A phenylalanine presents its aromatic ring on the β-sheet of the target, a DUF4387 domain-containing protein, at a site that mixes nonpolar and charged side chains. All structures and binding effects described here are computational predictions, and experiments might show something different.

Target sequence: MKVLSEVAEVIRSKNAGPFVVTFDVFFKDRAEFEAVRAAGLVTRQAVCERYGVGDNALLGFEFYPFANALKFSIKREVSAGGPRDADAYGAQQHAPLLDMPALPD

Starting minibinder: GYALALSKAGDDYDAFVLKDGRVIHLDDEEDQQEAIRELRSLSDVDENGNYVMKPISESTARRLARKLVGSDDEELIEIVARALKSGKLAVI

Modelled complex:
Amino acid sequence: MKVLSEVAEVIRSKNAGPFVVTFDVFFKDRAEFEAVRAAGLVTRQAVCERYGVGDNALLGFEFYPFANALKFSIKREVSAGGPRDADAYGAQQHAPLLDMPALPD
Amino acid sequence: GYALALSKAGDDYDAFVLKDGRVIHLDDEEDQQEAIRELRSLSDVDENGNYVMKPISESTARRLARKLVGSDDEELIEIVARALKSGKLAVI
């Protein structure tokens, strides 16, 4: 099993306004990009599970073959009860992605 | 493929050079966002959301490349200027 940090050249995040964080994953080359996409392990659902968010919080999930990249955004959801739900957004870091399964053995 | 990619985050962009399996995040210097605004003004958007730039002169390409790179790395400036001359910018 290869994890995402082993097949990505860059994994980064950036704020896109006060309530959204955007993630860019650039793969090492086209071969790694195509292999990861075809393996079907890196998905909307897998990202949602990793960040502990519902499907409505994922504001885009797209592979860009022309850049060998994956991009998605996560909406900071304020729970109906208040601003204290910070576990999914408090990091704004790519750390939960680093050991995400990407290519099977 | 593309040698230069722009990643949109809200109203901001980051620029990346894609070369020989490497990805180089270009530093966000004072002039970079101005250069990106100029690139956007010179570009149409294709069916995939990528930019297709109007033809530009070598001197314009090098001026914009210097602003995008933000350092004295002449080799990187040349790579970026060539990408701008090709007129193709990936947008993600």
């Amino acid at each position: 099993m290869k994890v995402l940090s082993e097949v990505a050249e860059v994994i980064r995040s950036k704020n896109a306004g006060p309530f959204v964080v955007t993630f860019d994953v650039f793969f090492k080359d086209r071969a790694e990009f195509e292999a990861v996409r075809a393996a079907g392990l890196v998905t909307r659902q897998a990202v949602c599970e990793r960040y502990g968010v519902g499907d409505n919080a994922l504001l885009g999930f797209e592979f860009y073959p022309f850049a060998n990249a994956l991009k998605f955004s996560i909406k900071r959801e304020v729970s109906a009860g208040g601003p204290r739900d910070a576990d999914a957004y408090g990091a704004q870091q790519h750390a939960p992605l680093l050991d995400m399964p990407a290519l099977p053995d | 493929g593309y040698a230069l990619a722009l990643s949109k985050a809200g109203d901001d962009y980051d620029a990346f050079v894609l070369k020989d399996g490497r990805v180089i995040h270009l530093d966000d210097e004072e002039d970079q966002q101005e250069a990106i605004r100029e690139l956007r003004s010179l570009s149409d958007v294709d069916e995939n959301g990528n930019y297709v730039m109007k033809p530009i002169s070598e001197s314009t390409a090098r001026r914009l490349a210097r602003k995008l790179v933000g350092s004295d790395d002449e080799e990187l400036i040349e790579i970026v200027a060539r990408a701008l001359k090709s007129g193709k910018l990936a947008v993600i």

That phenylalanine, Phe26, lay against the starting binder's Phe16, Leu18, Val23 and Ile92. Binder Asp14 formed salt bridges with target Arg12 and Lys14, while binder Ala9 rested on target Lys14 and Ala16. The site also took in Asp24, Lys71 and a loop bearing Phe66 and Ala67.

## Round 1: Lys8Trp and Tyr13Glu

With Lys8Trp in the first strand and Tyr13Glu in the second, the binder scored far below the starting design. Lys8 had made a backbone hydrogen bond to target Lys71, and Tyr13 had only grazed target Lys14. The variant could not be placed reliably on the target, so the loss could not be traced to either mutation.

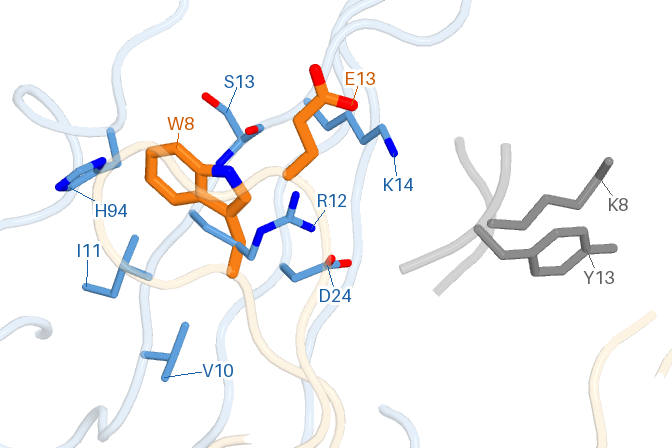
Lys8Trp and Tyr13Glu overlaid on the earlier pose near target Arg12, Lys14 and Asp24, with old side chains gray, new ones orange and target residues blue. The close-ups each come from a single predicted structure, whose polar contacts are dashed; the discussion ignores those that don't recur across predictions.

## Round 2: Gly10Val and Asp14Gln

Gly10Val and Asp14Gln were predicted to weaken binding greatly. Gly10 had sat in a loop at the edge of target Ala16, and Asp14, on the second strand, had paired with target Arg12 and Lys14. No trustworthy pose emerged. Valine may have strained the loop, and glutamine removed a charge, but their effects were not separated.

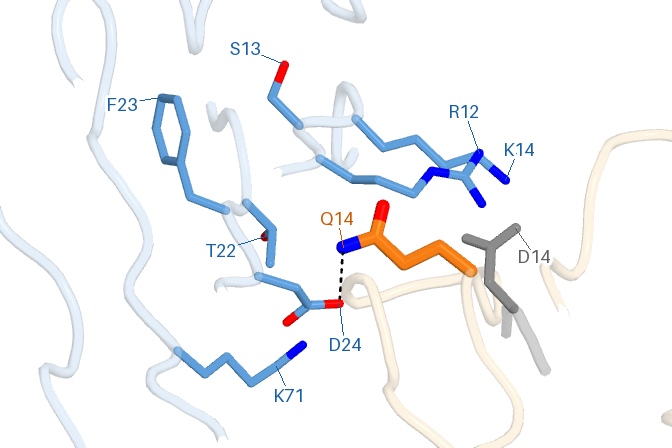
Asp14Gln beside target Arg12, Ser13, Lys14 and Asp24.

## Round 3: Phe16Tyr and Leu18Lys

Phe16Tyr and Leu18Lys, both in the second strand, gave higher predicted affinity. Tyr16 kept the ring's packing against target Arg12 and Phe26 and added a hydrogen bond to Asp24, whose carboxylate is a natural partner for a hydroxyl. Lys18 found no lasting contact where leucine had touched target Phe26 and Ala67, although binder Tyr2 now reached both. The new hydrogen bond seemed the likelier source of the gain, but neither mutation was tested alone. This variant became the current lead.

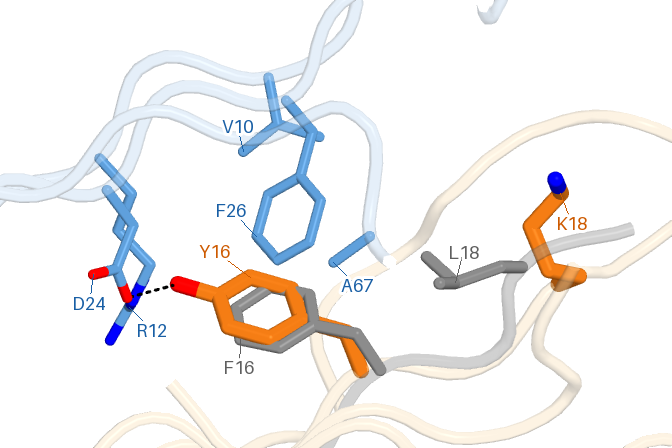
Phe16Tyr and Leu18Lys with target Arg12, Asp24, Phe26 and Ala67.

## Round 4: Gly1Asn and Val23Phe

Gly1Asn with Val23Phe scored about level with the current lead. On the third strand, Val23 had packed against target Glu9, Val10 and Phe26, with a backbone hydrogen bond to Glu9. Phenylalanine kept only Phe26 and added Ala67, while binder Arg22 came up against the similarly charged target Lys28. Asn1 lost glycine's faint touch on target Phe66. Gains and losses may have cancelled, and neither mutation was kept.

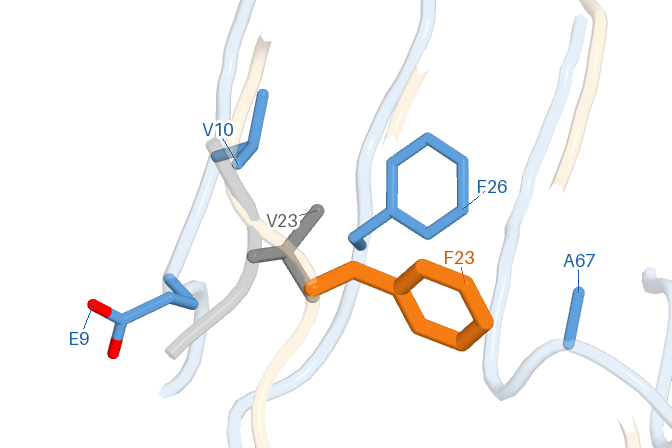
Val23Phe among target Glu9, Val10, Phe26 and Ala67.

## Round 5: Tyr2Lys and Asp12Gly

After Tyr2Lys and Asp12Gly, predicted affinity was lower. Tyr2, on the first strand, had covered target Phe26 and Ala67, whereas Asp12 had scarcely reached target Lys14. Neither replacement held a contact. Lost aromatic packing could account for the drop, as could a flexible glycine in the second strand.

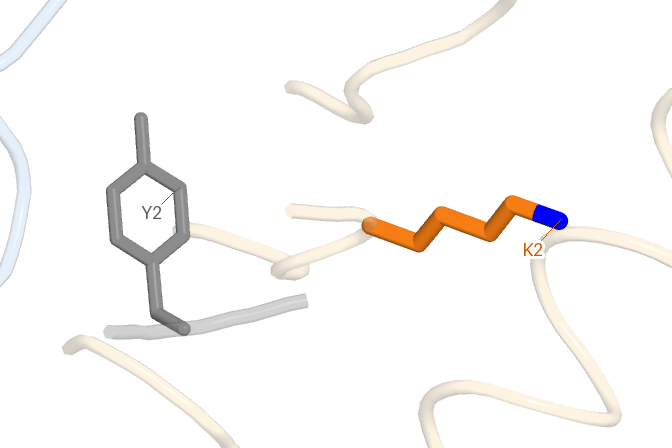
Tyr2Lys, with the old binder overlaid on the new pose and no target residue near enough to draw.

## Round 6: Asp14His and Asp28Glu

The variant carrying Asp14His and Asp28Glu scored below the current lead. His14 still leaned on target Lys14 but lacked aspartate's salt bridges to Arg12 and Lys14. In a binder loop, Glu28 preserved the existing salt bridge to target Lys14. Giving up the polar contacts at position 14 may have been the cost, though binder Tyr2 also lost its packing and Val23 its backbone hydrogen bond.

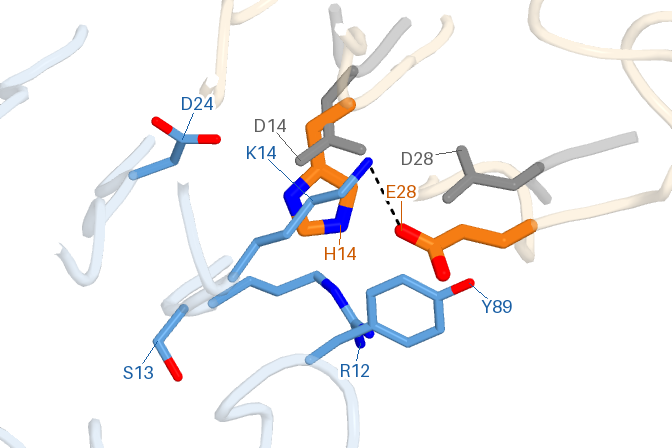
Asp14His and Asp28Glu near target Arg12, Lys14 and Asp24.

## Round 7: Tyr13Trp and Ala90Gly

Tyr13Trp and Ala90Gly left predicted affinity essentially unchanged. Either ring at position 13 merely brushed target Lys14. Removing the Ala90 methyl group loosened the sixth strand's contact with target Phe66, but binder Tyr2 picked up that ring and Ile92 regained target Phe26, perhaps in compensation. The current lead stayed as it was.

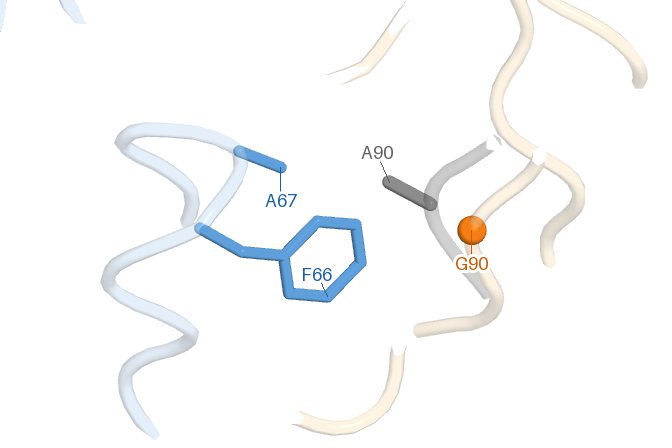
Ala90Gly next to target Phe66 and Ala67.

## Round 8: Asp14Gln and Asn50Ile

Together, Asp14Gln and Asn50Ile were predicted to strengthen binding. Asp14 had bridged to target Arg12 and Lys14, but also sat near the negative Asp24. Neutral glutamine gave up both the bridges and that repulsion, stayed against Lys14 and hydrogen-bonded to the backbone of target Ser13. On the fifth strand, Ile50 laid a nonpolar side chain against target Phe66, which asparagine had hardly reached.

Either change could have helped, and both were carried forward. In this new current lead, Tyr16 also touched target Val10, and Lys18 lay against target Phe26 while hydrogen-bonding to the Ala67 backbone.

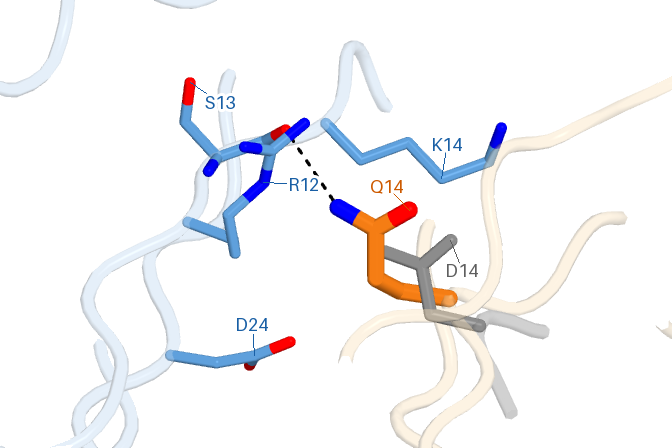
Asp14Gln with target Arg12, Ser13, Lys14 and Asp24.

## Round 9: Gln14Asp and Tyr16Phe

Gln14Asp and Tyr16Phe restored two starting residues and scored far below the current lead. Asp14 recovered its salt bridges to target Arg12 and Lys14, along with its closeness to Asp24. Phe16 kept target Arg12 and Phe26 but lost Val10 and the hydrogen bond to Asp24. Because Ile50 was still present, the result showed that this pair of positions mattered, and suggested that suiting Asp24 was worth more than the salt bridges.

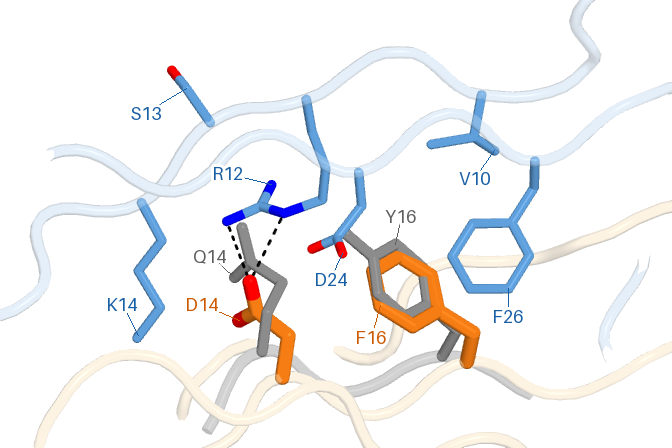
Tyr16Phe and Gln14Asp facing target Arg12, Lys14, Asp24 and Phe26.

## Round 10: Ala9Lys and Asp12Glu

With Ala9Lys and Asp12Glu, predicted affinity was much lower. Ala9, on the first strand, had fitted against target Lys14 and Ala16, while Asp12 was marginal to the interface. The variant had no dependable pose. One plausible cause was a long, positive side chain forced in beside target Lys14.

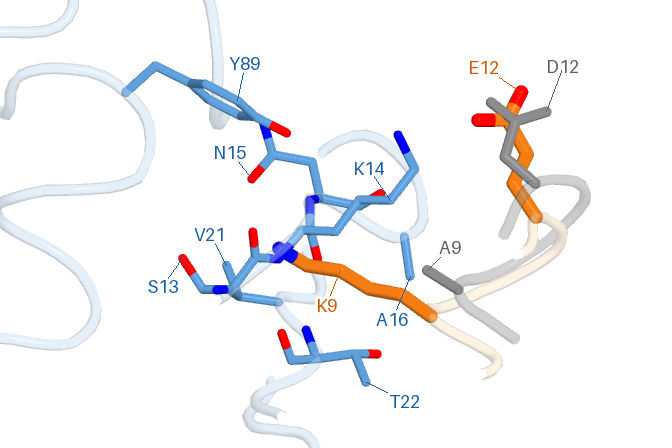
Ala9Lys and Asp12Glu overlaid on the earlier pose near target Lys14, Ala16 and Thr22.

## Round 11: Tyr16His and Lys18Ala

Tyr16His plus Lys18Ala was predicted to weaken binding. The smaller histidine ring retained target Val10 and Phe26 but no longer reached Arg12 or Asp24. Ala18 lost lysine's contacts with target Phe26 and the Ala67 backbone. Binder Gln14 took up a hydrogen bond to Asp24, apparently without making up for the two shortened side chains.

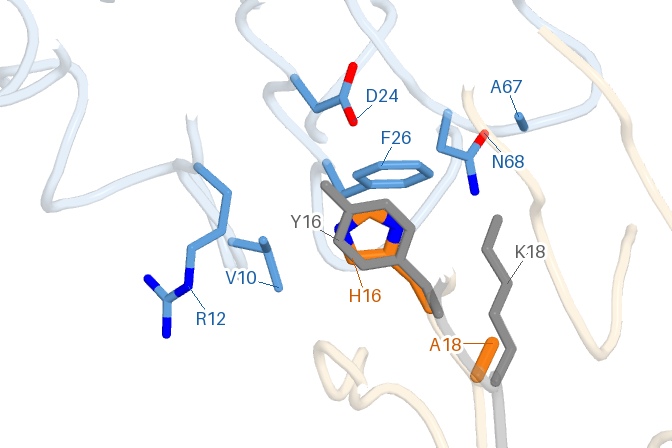
Tyr16His and Lys18Ala with target Val10, Arg12, Asp24, Phe26 and Ala67.

## Round 12: Ala9Met and Gln14Trp

Combining Ala9Met with Gln14Trp gave a design that scored far below the current lead. Met9 touched target Thr22 instead of Lys14 and Ala16. Trp14 spread over target Arg12, Ser13 and Lys14 but lacked the hydrogen bond to the Ser13 backbone, and binder Tyr16 lost target Val10. The added bulk may have disturbed a close fit between the sheets.

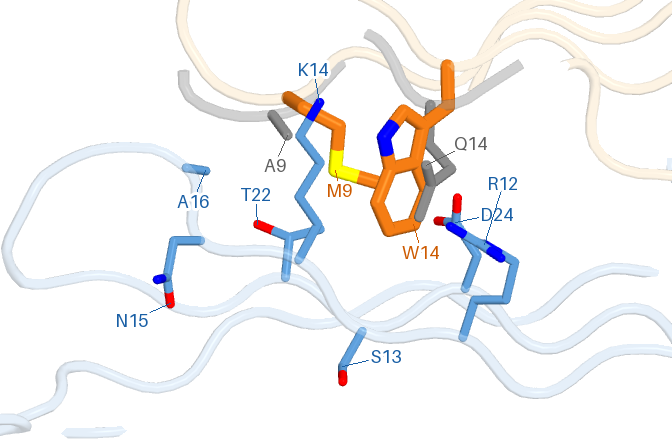
Gln14Trp and Ala9Met against target Arg12, Ser13, Lys14, Ala16 and Thr22.

## Round 13: Lys18Leu and Val91Glu

Lys18Leu and Val91Glu lowered predicted affinity. Leucine still met target Phe26, but its hydrocarbon side chain could not hydrogen-bond to the Ala67 backbone. Position 91, on the sixth strand, traded a glancing contact with target Phe66 for one with Tyr64. The missing bond may have mattered, although glutamate also suits a strand less well than valine does.

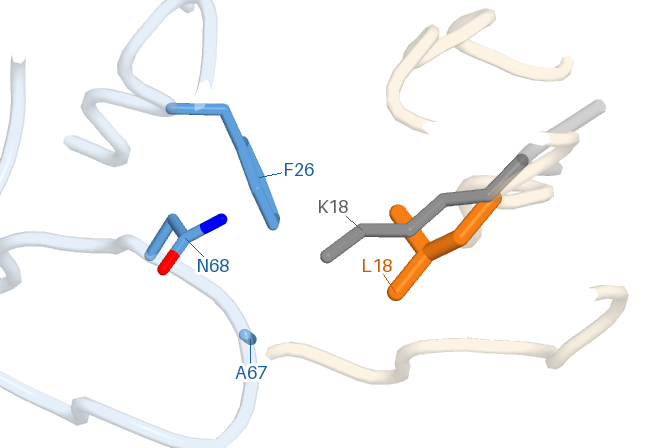
Lys18Leu beside target Phe26, Ala67 and Asn68.

## Round 14: Ala9Leu and Gln14Glu

The Ala9Leu and Gln14Glu variant scored below the current lead. Leu9 kept target Lys14 and Ala16 and added Thr22. Glu14 gained a salt bridge to target Arg12 but lost the bond to the Ser13 backbone, and binder Tyr16 again slipped off target Val10. Crowding at position 9, or a negative charge returning to the neighbourhood of target Asp24, may have outweighed the new contacts.

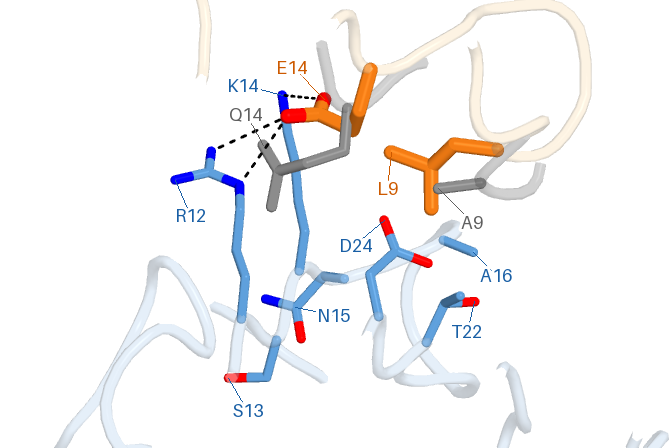
Ala9Leu and Gln14Glu near target Arg12, Lys14, Ala16, Thr22 and Asp24.

## Round 15: Ala5Lys and Arg22Gln

Ala5Lys and Arg22Gln were predicted to weaken binding. On the first strand, Lys5 kept alanine's contact with target Phe26 and extended to Ala67. Position 22, on the third strand, only skimmed target Glu9 before and after. These contacts offered no clear explanation for the drop.

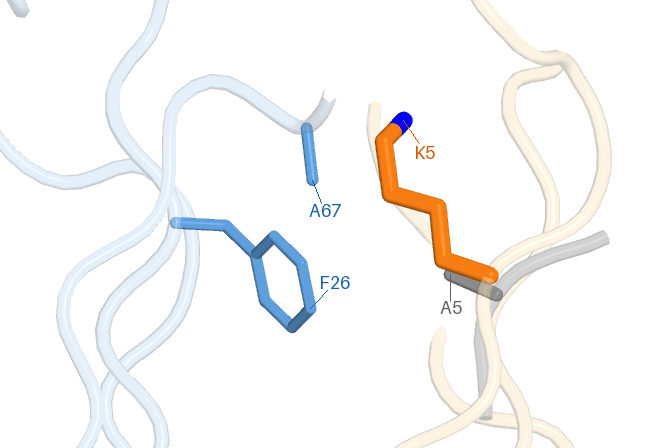
Ala5Lys next to target Phe26 and Ala67.

## Round 16: Gln14Tyr and His25Glu

For Gln14Tyr with His25Glu, predicted affinity was far lower. Tyr14 stayed on target Lys14 without bonding to the Ser13 backbone. On the third strand, Glu25 replaced histidine's hydrogen bond to target Arg12 with salt bridges to Arg12 and Lys14. Meanwhile, binder Asp28 lost its own bridge to Lys14, and Tyr16 lost contact with Arg12. The new acid may have drawn those side chains away from their existing partners.

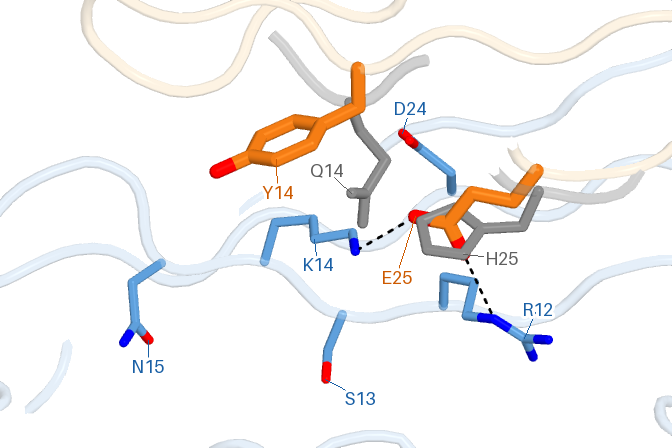
Gln14Tyr and His25Glu with target Arg12, Ser13, Lys14 and Asp24.

## Round 17: Ala9Ile and Lys18Phe

Ala9Ile paired with Lys18Phe scored below the current lead. Ile9 added target Thr22 to the contacts with Lys14 and Ala16. Phe18 packed against target Phe26 and Ala67 but could not supply lysine's hydrogen bond, and binder Ala5 came away from Phe26. The extra nonpolar surface apparently did not repay those losses.

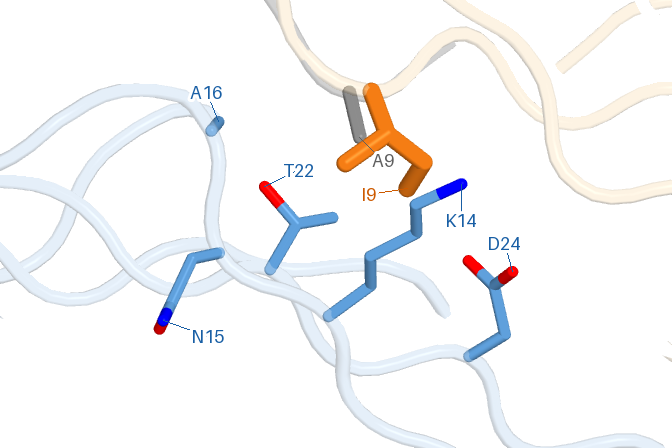
Ala9Ile among target Lys14, Ala16 and Thr22.

## Round 18: Ala9Lys and Val91Ser

Ala9Lys and Val91Ser were predicted to weaken binding sharply. Ala9 had nestled against target Lys14 and Ala16, and Val91 had been at the fringe of target Phe66. No reliable complex was obtained. The same thing had happened in round 10 with a different partner mutation, which pointed to Lys9 as the likely cause.

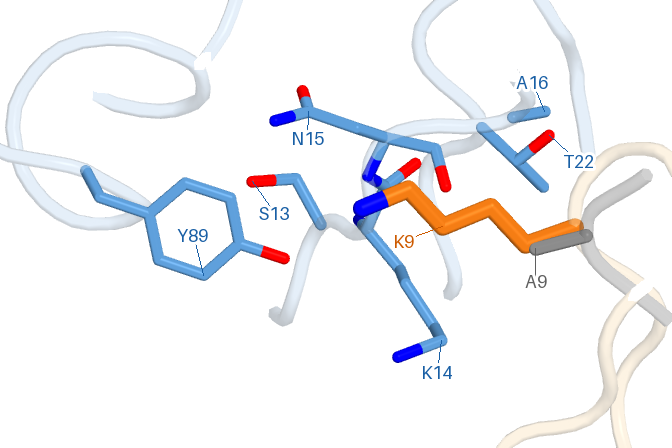
Ala9Lys overlaid on the earlier pose beside target Lys14, Ala16 and Thr22.

## The final design

The best design came from round 8. It carried Asp14Gln, Phe16Tyr, Leu18Lys and Asn50Ile, scored far above the starting design and had a confidently predicted interface.

Final sequence: GYALALSKAGDDYQAYVKKDGRVIHLDDEEDQQEAIRELRSLSDVDENGIYVMKPISESTARRLARKLVGSDDEELIEIVARALKSGKLAVI

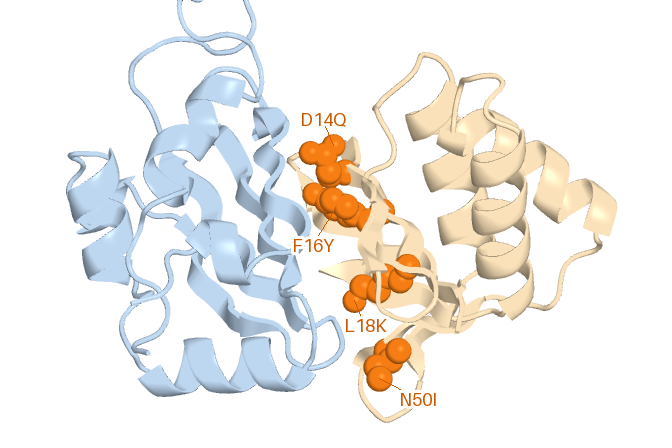
The final complex, with the target pale blue, the binder pale orange and side chains that differ from the start as orange spheres.

## What this target wants

The predictions favored a binder sheet that covered target Phe26 while satisfying the polar groups around it. Tyrosine at binder position 16 did both, with its ring on target Val10, Arg12 and Phe26 and a hydrogen bond to Asp24. Beside it, they favored neutral Gln14, bonded to the target's Ser13 backbone, and Lys18, which combined packing on Phe26 with a bond to the target's Ala67 backbone. Mutations came in pairs, so these individual preferences remained inferences.

Nonpolar binder residues completed the cover, with Ala5 and Val23 on target Phe26, and Ile50, Ala90 and Ile92 on target Phe66. Polar support came from binder Ser7, bonded to target Asp24 and Lys71, and from His25 and Asp28, which engaged target Arg12 and Lys14 respectively.

The predictions also favored keeping binder position 9 small, since every variant with a larger residue there scored lower, and both with lysine lost a reliable pose. They went against variants with an acid or an aromatic ring at position 14, and those that gave up the hydrogen bonds at positions 16 and 18. Extra salt bridges to target Arg12 and Lys14 brought no predicted gain when they came at the expense of existing hydrogen bonds.